Client: The target is a putative zinc ribbon domain-containing protein from Bacteria.
Target sequence: MDTKICQSCAMPMEDVSLMGTNLDGSKNEDYCTYCFQKGEFTSEVTMEEMIEICVPHMVQGGMEESEARKYISNILPTLKAWKDK
Starting antibody Fv, heavy then light chain, each numbered sequentially from 1: VH: EVQLVESGGGLVQPGGSLRLSCVASGLTFDYWAMSWVRQAPGKGLEWVSAISSRGRYIYYSDSVKGRFTISRDSSMNTLYLQMDSLRVEDTAVYFCARFVLRPGGSKNGILGNIDYWGQGTLVTVSS VL: QSVVTQPPSVSAAPGQKVTISCSGGSFDDGGSFVSWYQQLPGTAPKLLIYDNSRRASGIPDRFSGSKSGTSATLDITGLQTGDEADYYCGTDDGSRAAYVFGGGTKLTVL

Backbone model:
Amino acid sequence: MDTKICQSCAMPMEDVSLMGTNLDGSKNEDYCTYCFQKGEFTSEVTMEEMIEICVPHMVQGGMEESEARKYISNILPTLKAWKDK
Amino acid sequence: EVQLVESGGGLVQPGGSLRLSCVASGLTFDYWAMSWVRQAPGKGLEWVSAISSRGRYIYYSDSVKGRFTISRDSSMNTLYLQMDSLRVEDTAVYFCARFVLRPGGSKNGILGNIDYWGQGTLVTVSS
Amino acid sequence: QSVVTQPPSVSAAPGQKVTISCSGGSFDDGGSFVSWYQQLPGTAPKLLIYDNSRRASGIPDRFSGSKSGTSATLDITGLQTGDEADYYCGTDDGSRAAYVFGGGTKLTVL
Repeated sequence: MDTKICQSCAMPMEDVSLMGTNLDGSKNEDYCTYCFQKGEFTSEVTMEEMIEICVPHMVQGGMEESEARKYISNILPTLKAWKDK
Repeated sequence: EVQLVESGGGLVQPGGSLRLSCVASGLTFDYWAMSWVRQAPGKGLEWVSAISSRGRYIYYSDSVKGRFTISRDSSMNTLYLQMDSLRVEDTAVYFCARFVLRPGGSKNGILGNIDYWGQGTLVTVSS
Repeated sequence: QSVVTQPPSVSAAPGQKVTISCSGGSFDDGGSFVSWYQQLPGTAPKLLIYDNSRRASGIPDRFSGSKSGTSATLDITGLQTGDEADYYCGTDDGSRAAYVFGGGTKLTVL
């Protein structure tokens, strides 16, 4: 029972429907459907830009802004999309 | 306590220009994407434009593309809409809006929603 | 731009339930999110529902949203006279890098 998180935006992927797709249409277990479709990332943003997208979304979901920024800033650099940057 | 206050609306002739401003308070302006939405008298909502938190990504509806320019100024916490080559069909109340983007970005359209709206400023284009 | 369709009006008595639909060619199974906005007469719109089914802060649970395929719905239960307003759905416009609202639905509480 492994709850995976998207290796780009850190979103939990608790359901197969949230997983992205490879070029052949099969599910990708590393990235969510909003970040990765048909074997490609859906946008070309920097890690800093991804933080700027994620923080407002987390705040809308109820997280305090400074807490959201601290969390996402600490976790994104450890993820596959960002760790070699 | 988020407040979005628009100004700069008024009466203008077709072919004219007008610049709208929206001063934002109660938020960390640089963290939020912003948008303009308009509503012609007696009509529904029409999305006009959006700009990302740092201004790198800018989007326009087809109806205004090439005529309107969205911009933002971090030092003034202000969103702008420069409207050129105005037409009668641009007559509307223009709302400043805070846009909450979701990951998935520019290639899949503007994923997200509008969680705060200003009260609007009226632009009338008439000869 | 894609056309997003809503019924032009719906009505029901206080205490009843209404369902407002939102449909169009811009929806897809994995790439679109639908939001719902309430506009009381003479006021700016207010966010009710985002991410298909999540209520915005302060919105009572008698407002609920769902999305299936190319169709989304807003359900309002326990209707009150203060719910009389225009309701709009909003969604991304596929791969056109744009946002779009439905045409709006006038709710009358009789």
Every structure and every change in binding discussed here comes from a prediction model, not from a lab measurement.

Client: Step 1 is V100G/G104K, both in the heavy chain's third loop, CDR-H3. In the starting design, which is the first reference, heavy Val100 packs against the target's Pro56 and Gln60, and the backbone of heavy Gly104 hydrogen-bonds to the target's Thr42. Does the pair give better affinity than the reference has?

Consultant: No, the predicted affinity is far poorer, so the reference stays. Neither new residue gets a placement the model trusts, so there are no new contacts to read. Glycine has no side chain to fill valine's place, and lysine adds bulk and charge at 104. Either could be the cause, and the step can't separate them.

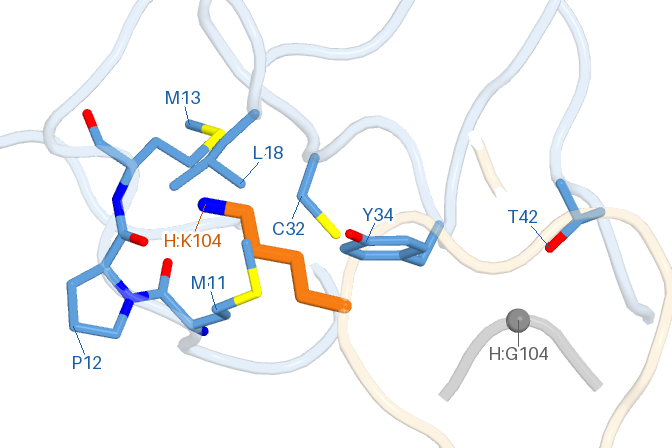
Heavy G104K laid onto the reference's pose, with the old side chain gray, the new one orange, and target residues including Met11, Tyr34 and Thr42 blue. Throughout, dashed lines are the polar contacts of just the one model drawn; the discussion ignores those that don't recur across predictions.

Client: Step 2 is R102F/G104W, again in heavy CDR-H3. Heavy Arg102 packs on the target's His57, and Gly104 makes the backbone hydrogen bond to Thr42. Is binding diminished in this variant?

Consultant: Yes, it is predicted to be greatly diminished, and the reference is unchanged. The model is unsure where either aromatic ring would sit. Two large side chains arriving together may simply be too much bulk for this part of the interface, but which one matters more is unknown.

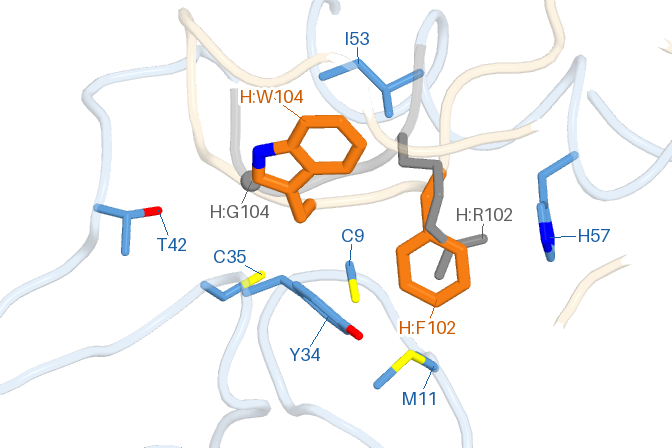
Heavy R102F/G104W, old and new side chains, near the target's Met11, Tyr34, Thr42, Ile53 and His57.

Client: Step 3 is a single swap, K107L, also in heavy CDR-H3. Lys107 packs on the target's Thr42. What does K107L do to the strength of the complex?

Consultant: Nothing notable, by the prediction, so the reference is kept. Leu107 leaves Thr42 and only grazes the target's Val45, while heavy Val100 now also packs on His57. The lysine's contact was modest, and its loss may be offset by that extra packing.

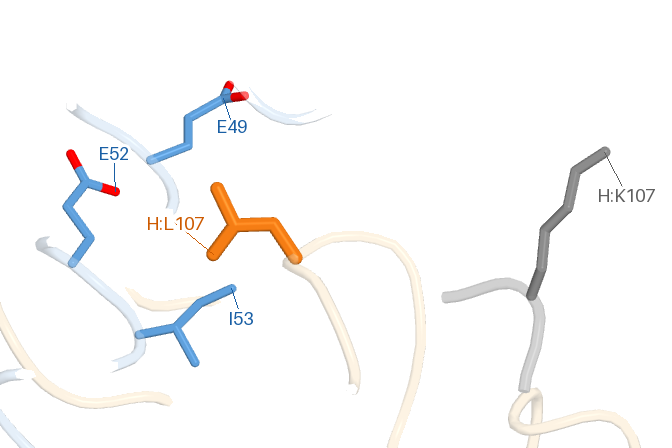
Heavy K107L, with the old binder laid onto the new pose, near the target's Glu49, Glu52 and Ile53.

Client: Step 4 joins the chains: heavy P103F with light Y50S. Heavy Pro103, in CDR-H3, packs on the target's Cys9, Met50 and Ile53. Light Tyr50, a framework residue just before CDR-L2, packs on Gln60 and hydrogen-bonds to its backbone. Can you say whether the binder attaches better than before?

Consultant: No, it is expected to attach far less well, and the reference stands. Neither replacement is placed with confidence. Phenylalanine is larger than proline, and serine is too small to replace tyrosine's packing, so either swap could do harm. The result belongs to the pair.

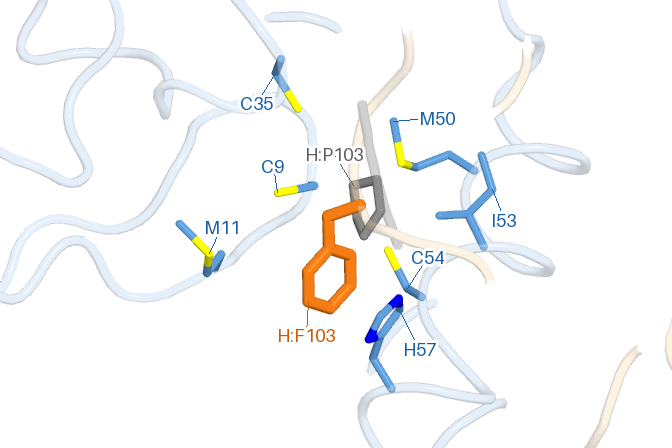
Heavy P103F, old and new side chains, near the target's Cys9, Met11, Met50, Ile53 and His57.

Client: Step 5 is heavy N113I with light G31Y. Heavy Asn113, in CDR-H3, hydrogen-bonds to the target's Gln60. Light Gly31, in CDR-L1, makes only marginal contact with the target's Gln37. Is binding tightened or loosened?

Consultant: Loosened, and by a wide margin, according to the model. The reference does not change. No dependable position emerges for either new residue. Isoleucine's side chain cannot hydrogen-bond to Gln60 as asparagine's can, which is one plausible cost. The bulk of the new tyrosine is another, and the two remain tangled.

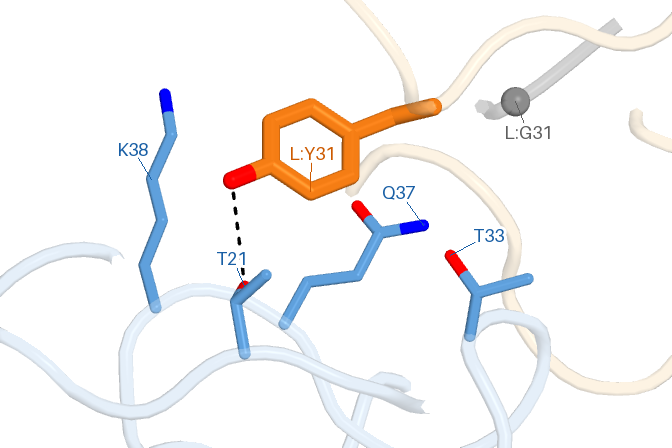
Light G31Y, old and new residues, near the target's Thr21, Thr33, Gln37 and Lys38.

Client: Step 6 is V100R alone in heavy CDR-H3. Val100 still packs on Pro56 and Gln60 in the reference. Does arginine there improve affinity?

Consultant: No, the predicted affinity is far poorer, and the reference holds. The arginine has no trustworthy placement. It is longer than valine and charged, so it probably suits a spot beside Pro56 badly. With no second swap involved, this large loss does belong to position 100.

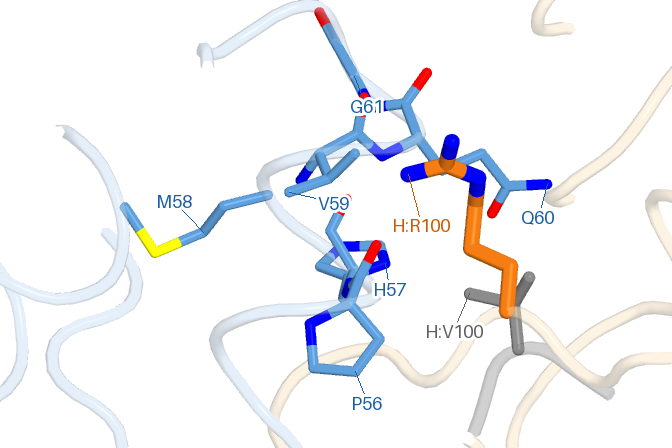
Heavy V100R laid onto the reference's pose, near the target's Pro56, His57, Val59 and Gln60.

Client: Step 7 moves to the heavy chain's second loop, CDR-H2, with R54K. Arg54 packs on the target's Glu52 and forms a salt bridge with it. Is binding diminished?

Consultant: No, it is predicted to be essentially undiminished, though not improved, so the reference is retained. Lys54 still packs on Glu52, but the salt bridge is no longer seen. Lysine keeps the positive charge next to an acidic residue, which may be why so little changes.

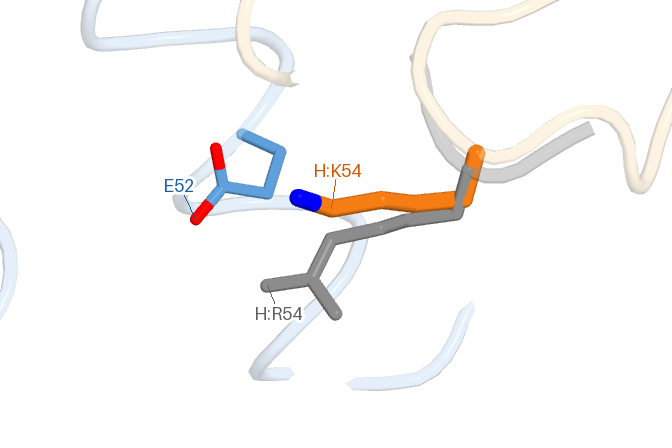
Heavy R54K, old and new side chains, beside the target's Glu52.

Client: Step 8 is the neighboring swap, S53K, in heavy CDR-H2. Ser53 hydrogen-bonds to the same Glu52. What does it do to the strength of the complex?

Consultant: It weakens it, in the model's view, plainly but less drastically than the V100R swap did. The reference remains. Lys53 has no confident placement, so the contacts don't explain the loss. A positive charge near Glu52 might have been expected to help. Perhaps the long side chain is too big where serine fits.

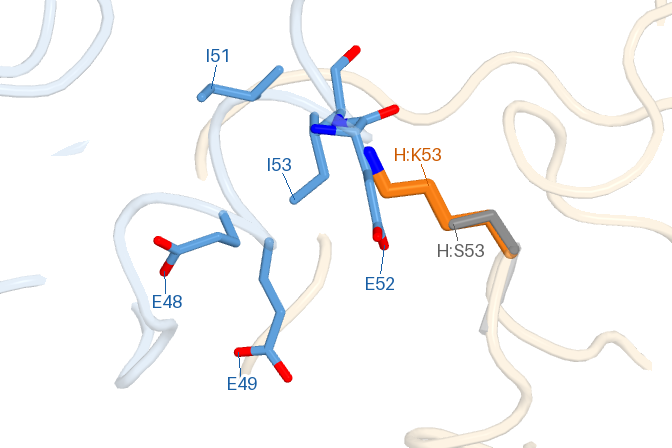
Heavy S53K laid onto the reference's pose, near the target's Glu48, Glu49, Glu52 and Ile53.

Client: Step 9 is Y50W in the light chain, at the framework tyrosine that packs on Gln60 and hydrogen-bonds to its backbone. Does the binder attach better than before?

Consultant: About as before, by the prediction, and the reference stays. Trp50 packs on the target's His57, Gln60 and Gly61 but loses the hydrogen bond. Elsewhere, the backbones of heavy Gly105 and the target's Tyr34 now hydrogen-bond. The larger aromatic surface probably makes up for the lost polar contact.

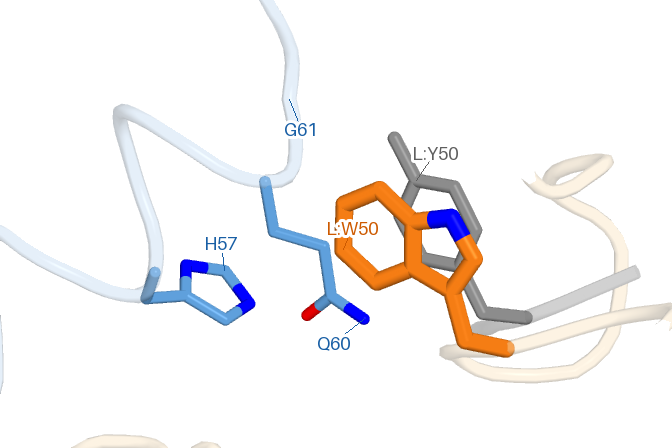
Light Y50W, old and new side chains, near the target's His57, Gln60 and Gly61.

Client: Step 10 is light D51L, next door in CDR-L2. Asp51 just brushes the target's His57. Is binding tightened or loosened?

Consultant: Loosened, the model suggests, by a clear though not extreme amount. The reference is not replaced. Leu51 is not placed reliably. Aspartate can offer charge and hydrogen bonding near His57, and leucine can offer neither, which may account for the loss.

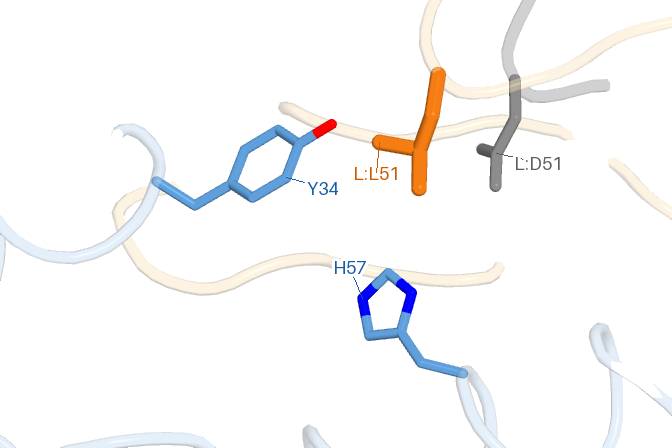
Light D51L, old and new side chains, near the target's Tyr34 and His57.

Client: Step 11 is R102M/G105S in heavy CDR-H3. Arg102 packs on His57, and Gly105 makes slight contact with the target's Ser43. Does the pair give better affinity than the reference has?

Consultant: Yes, plainly better predicted affinity, so this variant becomes the new reference. Met102 keeps the packing on His57, Ser105 lightly touches Ser43, Val45 and Ile53, and heavy Val100 now packs on His57 too. Methionine may suit the spot by keeping a long side chain without arginine's charge, but the improvement belongs to both swaps together.

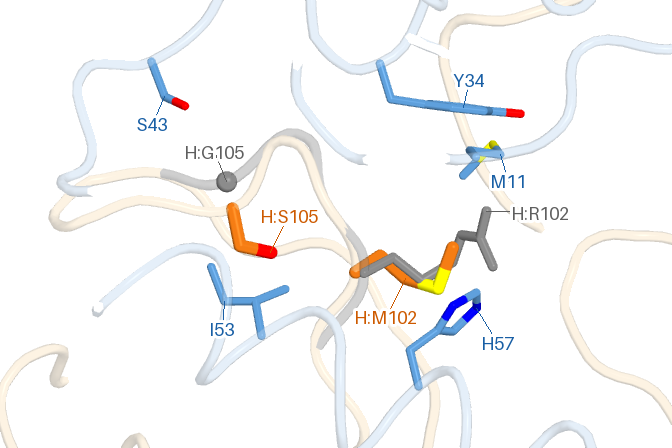
Heavy R102M/G105S, old and new side chains, near the target's Met11, Tyr34, Ser43, Ile53 and His57.

Client: Step 12 starts from that new reference: Y31L/V100L, both heavy. Tyr31, in CDR-H1, packs on the target's Glu65 and Arg69. Val100 packs on His57 and Gln60. Is binding diminished?

Consultant: Yes, it is predicted to be clearly diminished, and the Met102/Ser105 reference stays. Leu31 packs on Val55, Pro56 and Glu65, while Leu100 packs on Pro56 and His57 but no longer on Gln60. Light Asp51 also loses a hydrogen bond to His57, a possible contributor. This step alone can't say which swap is to blame.

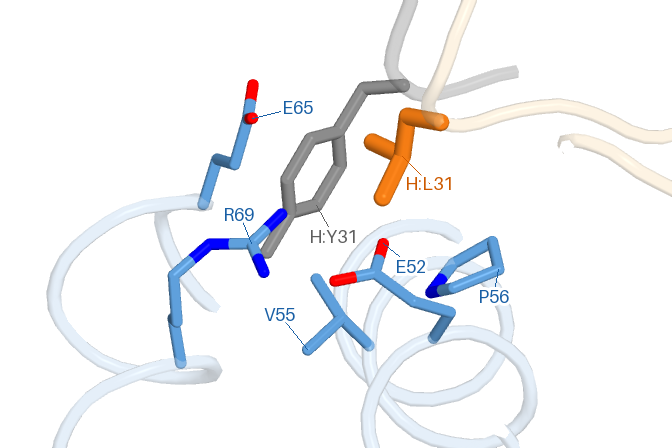
Heavy Y31L from the paired variant, near the target's Glu52, Val55, Pro56, Glu65 and Arg69.

Client: Step 13 takes V100L by itself, leaving Tyr31 in place. Val100 packs on His57 and Gln60. What does the single swap do to the strength of the complex?

Consultant: It weakens it greatly, as modelled, so the reference is unchanged. Here Leu100 has no confident placement. Leucine is nonpolar like valine and only slightly larger, so the likeliest reason is a tight fit at this position.

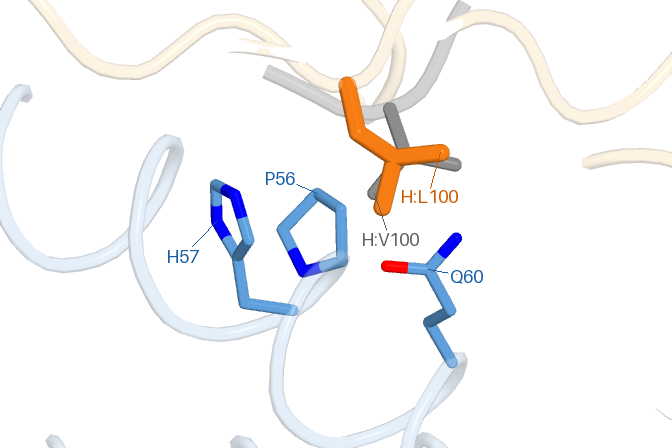
Heavy V100L, old and new side chains, near the target's Pro56, His57 and Gln60.

Client: Step 14 is Y57W in heavy CDR-H2. In the current reference, Tyr57 packs on the target's Glu49 and hydrogen-bonds to it. Does the binder attach better than before?

Consultant: Yes, it is expected to attach plainly better, and the Trp57 variant becomes the reference. Trp57 gives up the hydrogen bond but packs on Val45, Glu49 and Ile53. Its larger aromatic surface probably gains more from the nonpolar Val45 and Ile53 than the lost bond was worth.

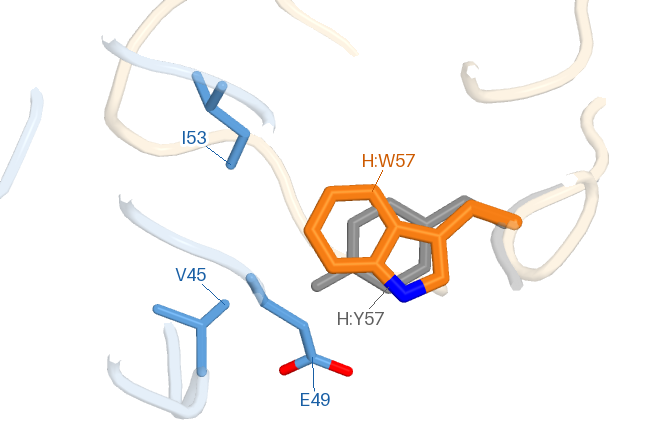
Heavy Y57W, old and new side chains, near the target's Val45, Glu49 and Ile53.

Client: Step 15 returns to heavy CDR-H3 with V100F, on the Trp57 reference. Val100 packs on His57 and Gln60. Is binding tightened or loosened?

Consultant: Loosened, and heavily, by the prediction. The Trp57 reference stays. The phenylalanine can't be placed with confidence. It is nonpolar, as valine is, but much bulkier, so size is again the likely problem.

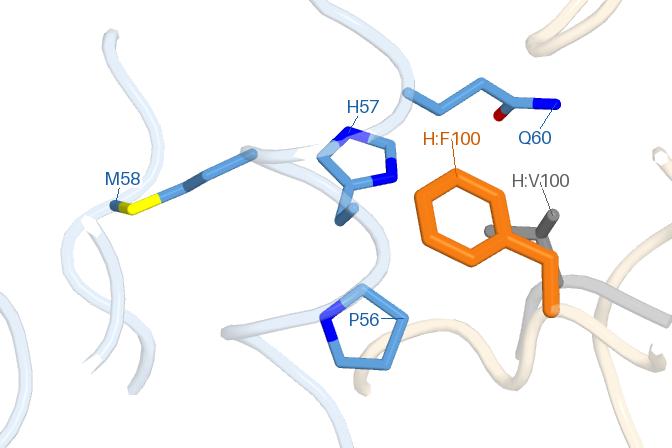
Heavy V100F, old and new side chains, near the target's Pro56, His57, Met58 and Gln60.

Client: Step 16 is Y31L alone in heavy CDR-H1, with Val100 kept. In this reference, Tyr31 packs on Val55, Pro56, Val59 and Glu65, and hydrogen-bonds to the backbone of Val55. Does it give better affinity than the reference has?

Consultant: Yes, plainly better predicted affinity, and it becomes the reference. Leu31 packs on Val55, Pro56 and Glu65. Nonpolar leucine suits Val55 and Pro56, but the contacts don't fully explain the result: the tyrosine's hydrogen bond goes, and so does light Tyr50's bond to the backbone of Gln60.

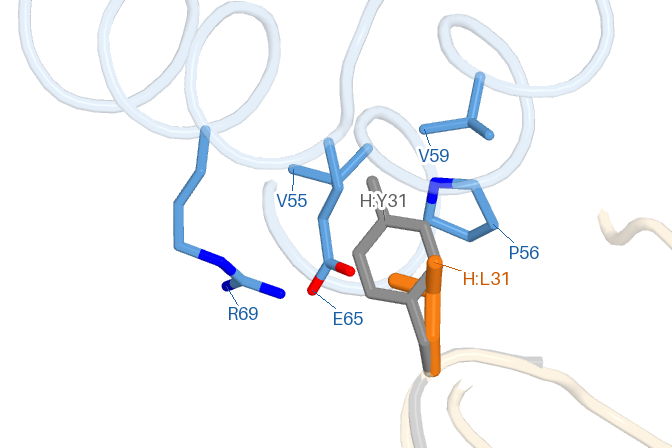
Heavy Y31L, old and new side chains, near the target's Val55, Pro56, Val59, Glu65 and Arg69.

Client: That was the last step. Which design is best overall?

Consultant: The last reference, which carries heavy Y31L/Y57W/R102M/G105S. It is predicted to bind far better than the starting design.
Final design, heavy then light chain: VH: EVQLVESGGGLVQPGGSLRLSCVASGLTFDLWAMSWVRQAPGKGLEWVSAISSRGRWIYYSDSVKGRFTISRDSSMNTLYLQMDSLRVEDTAVYFCARFVLMPGSSKNGILGNIDYWGQGTLVTVSS VL: QSVVTQPPSVSAAPGQKVTISCSGGSFDDGGSFVSWYQQLPGTAPKLLIYDNSRRASGIPDRFSGSKSGTSATLDITGLQTGDEADYYCGTDDGSRAAYVFGGGTKLTVL

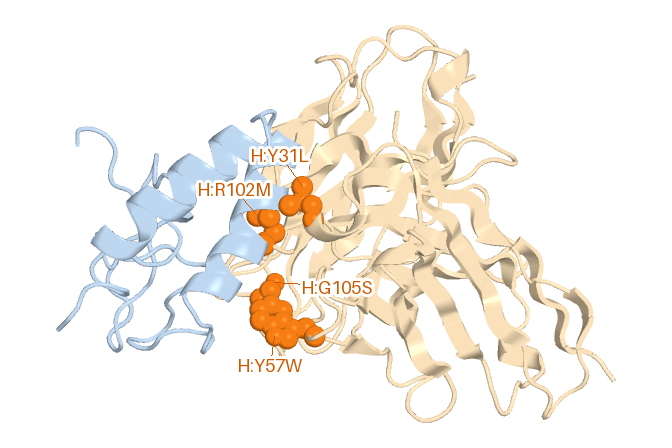
The whole final complex, with the target pale blue, the binder pale orange, and the side chains that differ from the start as orange spheres.

Client: What does this target want from a binder?

Consultant: The predictions favor a snug, mostly nonpolar center with polar contacts around it. Heavy Val100, against His57 and Gln60, is the most sensitive position tested. Arginine, leucine and phenylalanine each cost a great deal there on their own, and glycine failed in company. Keep a small, branched, nonpolar side chain.

Around it, heavy position 57 favors a broad aromatic, with tryptophan over tyrosine, to cover Val45 and Ile53. Position 31 favors leucine against Val55 and Pro56, provided Val100 is kept. Position 102 seems to favor methionine on His57, though that swap was only tested alongside G105S.

For the polar contacts, heavy position 54 wants a positive charge facing Glu52, and arginine or lysine will do. Position 53 favors small serine over lysine. Light Asp51 is better kept than changed to leucine, and in the final design it hydrogen-bonds to His57. Light position 50 accepts tyrosine or tryptophan. Heavy Asn113 bonds to Gln60 and is probably worth keeping, but its only swap was paired with another.

Avoid bulk or charge at heavy 100. Be wary of large side chains at heavy 103 and 104 and light 31, where the evidence comes only from paired swaps. Heavy 107 is more forgiving, at least of leucine. Heavy Trp32, on Pro56 and Val59, and light Phe33, on Met11 and Tyr34, also line the final interface, but neither was varied, so their importance remains untested.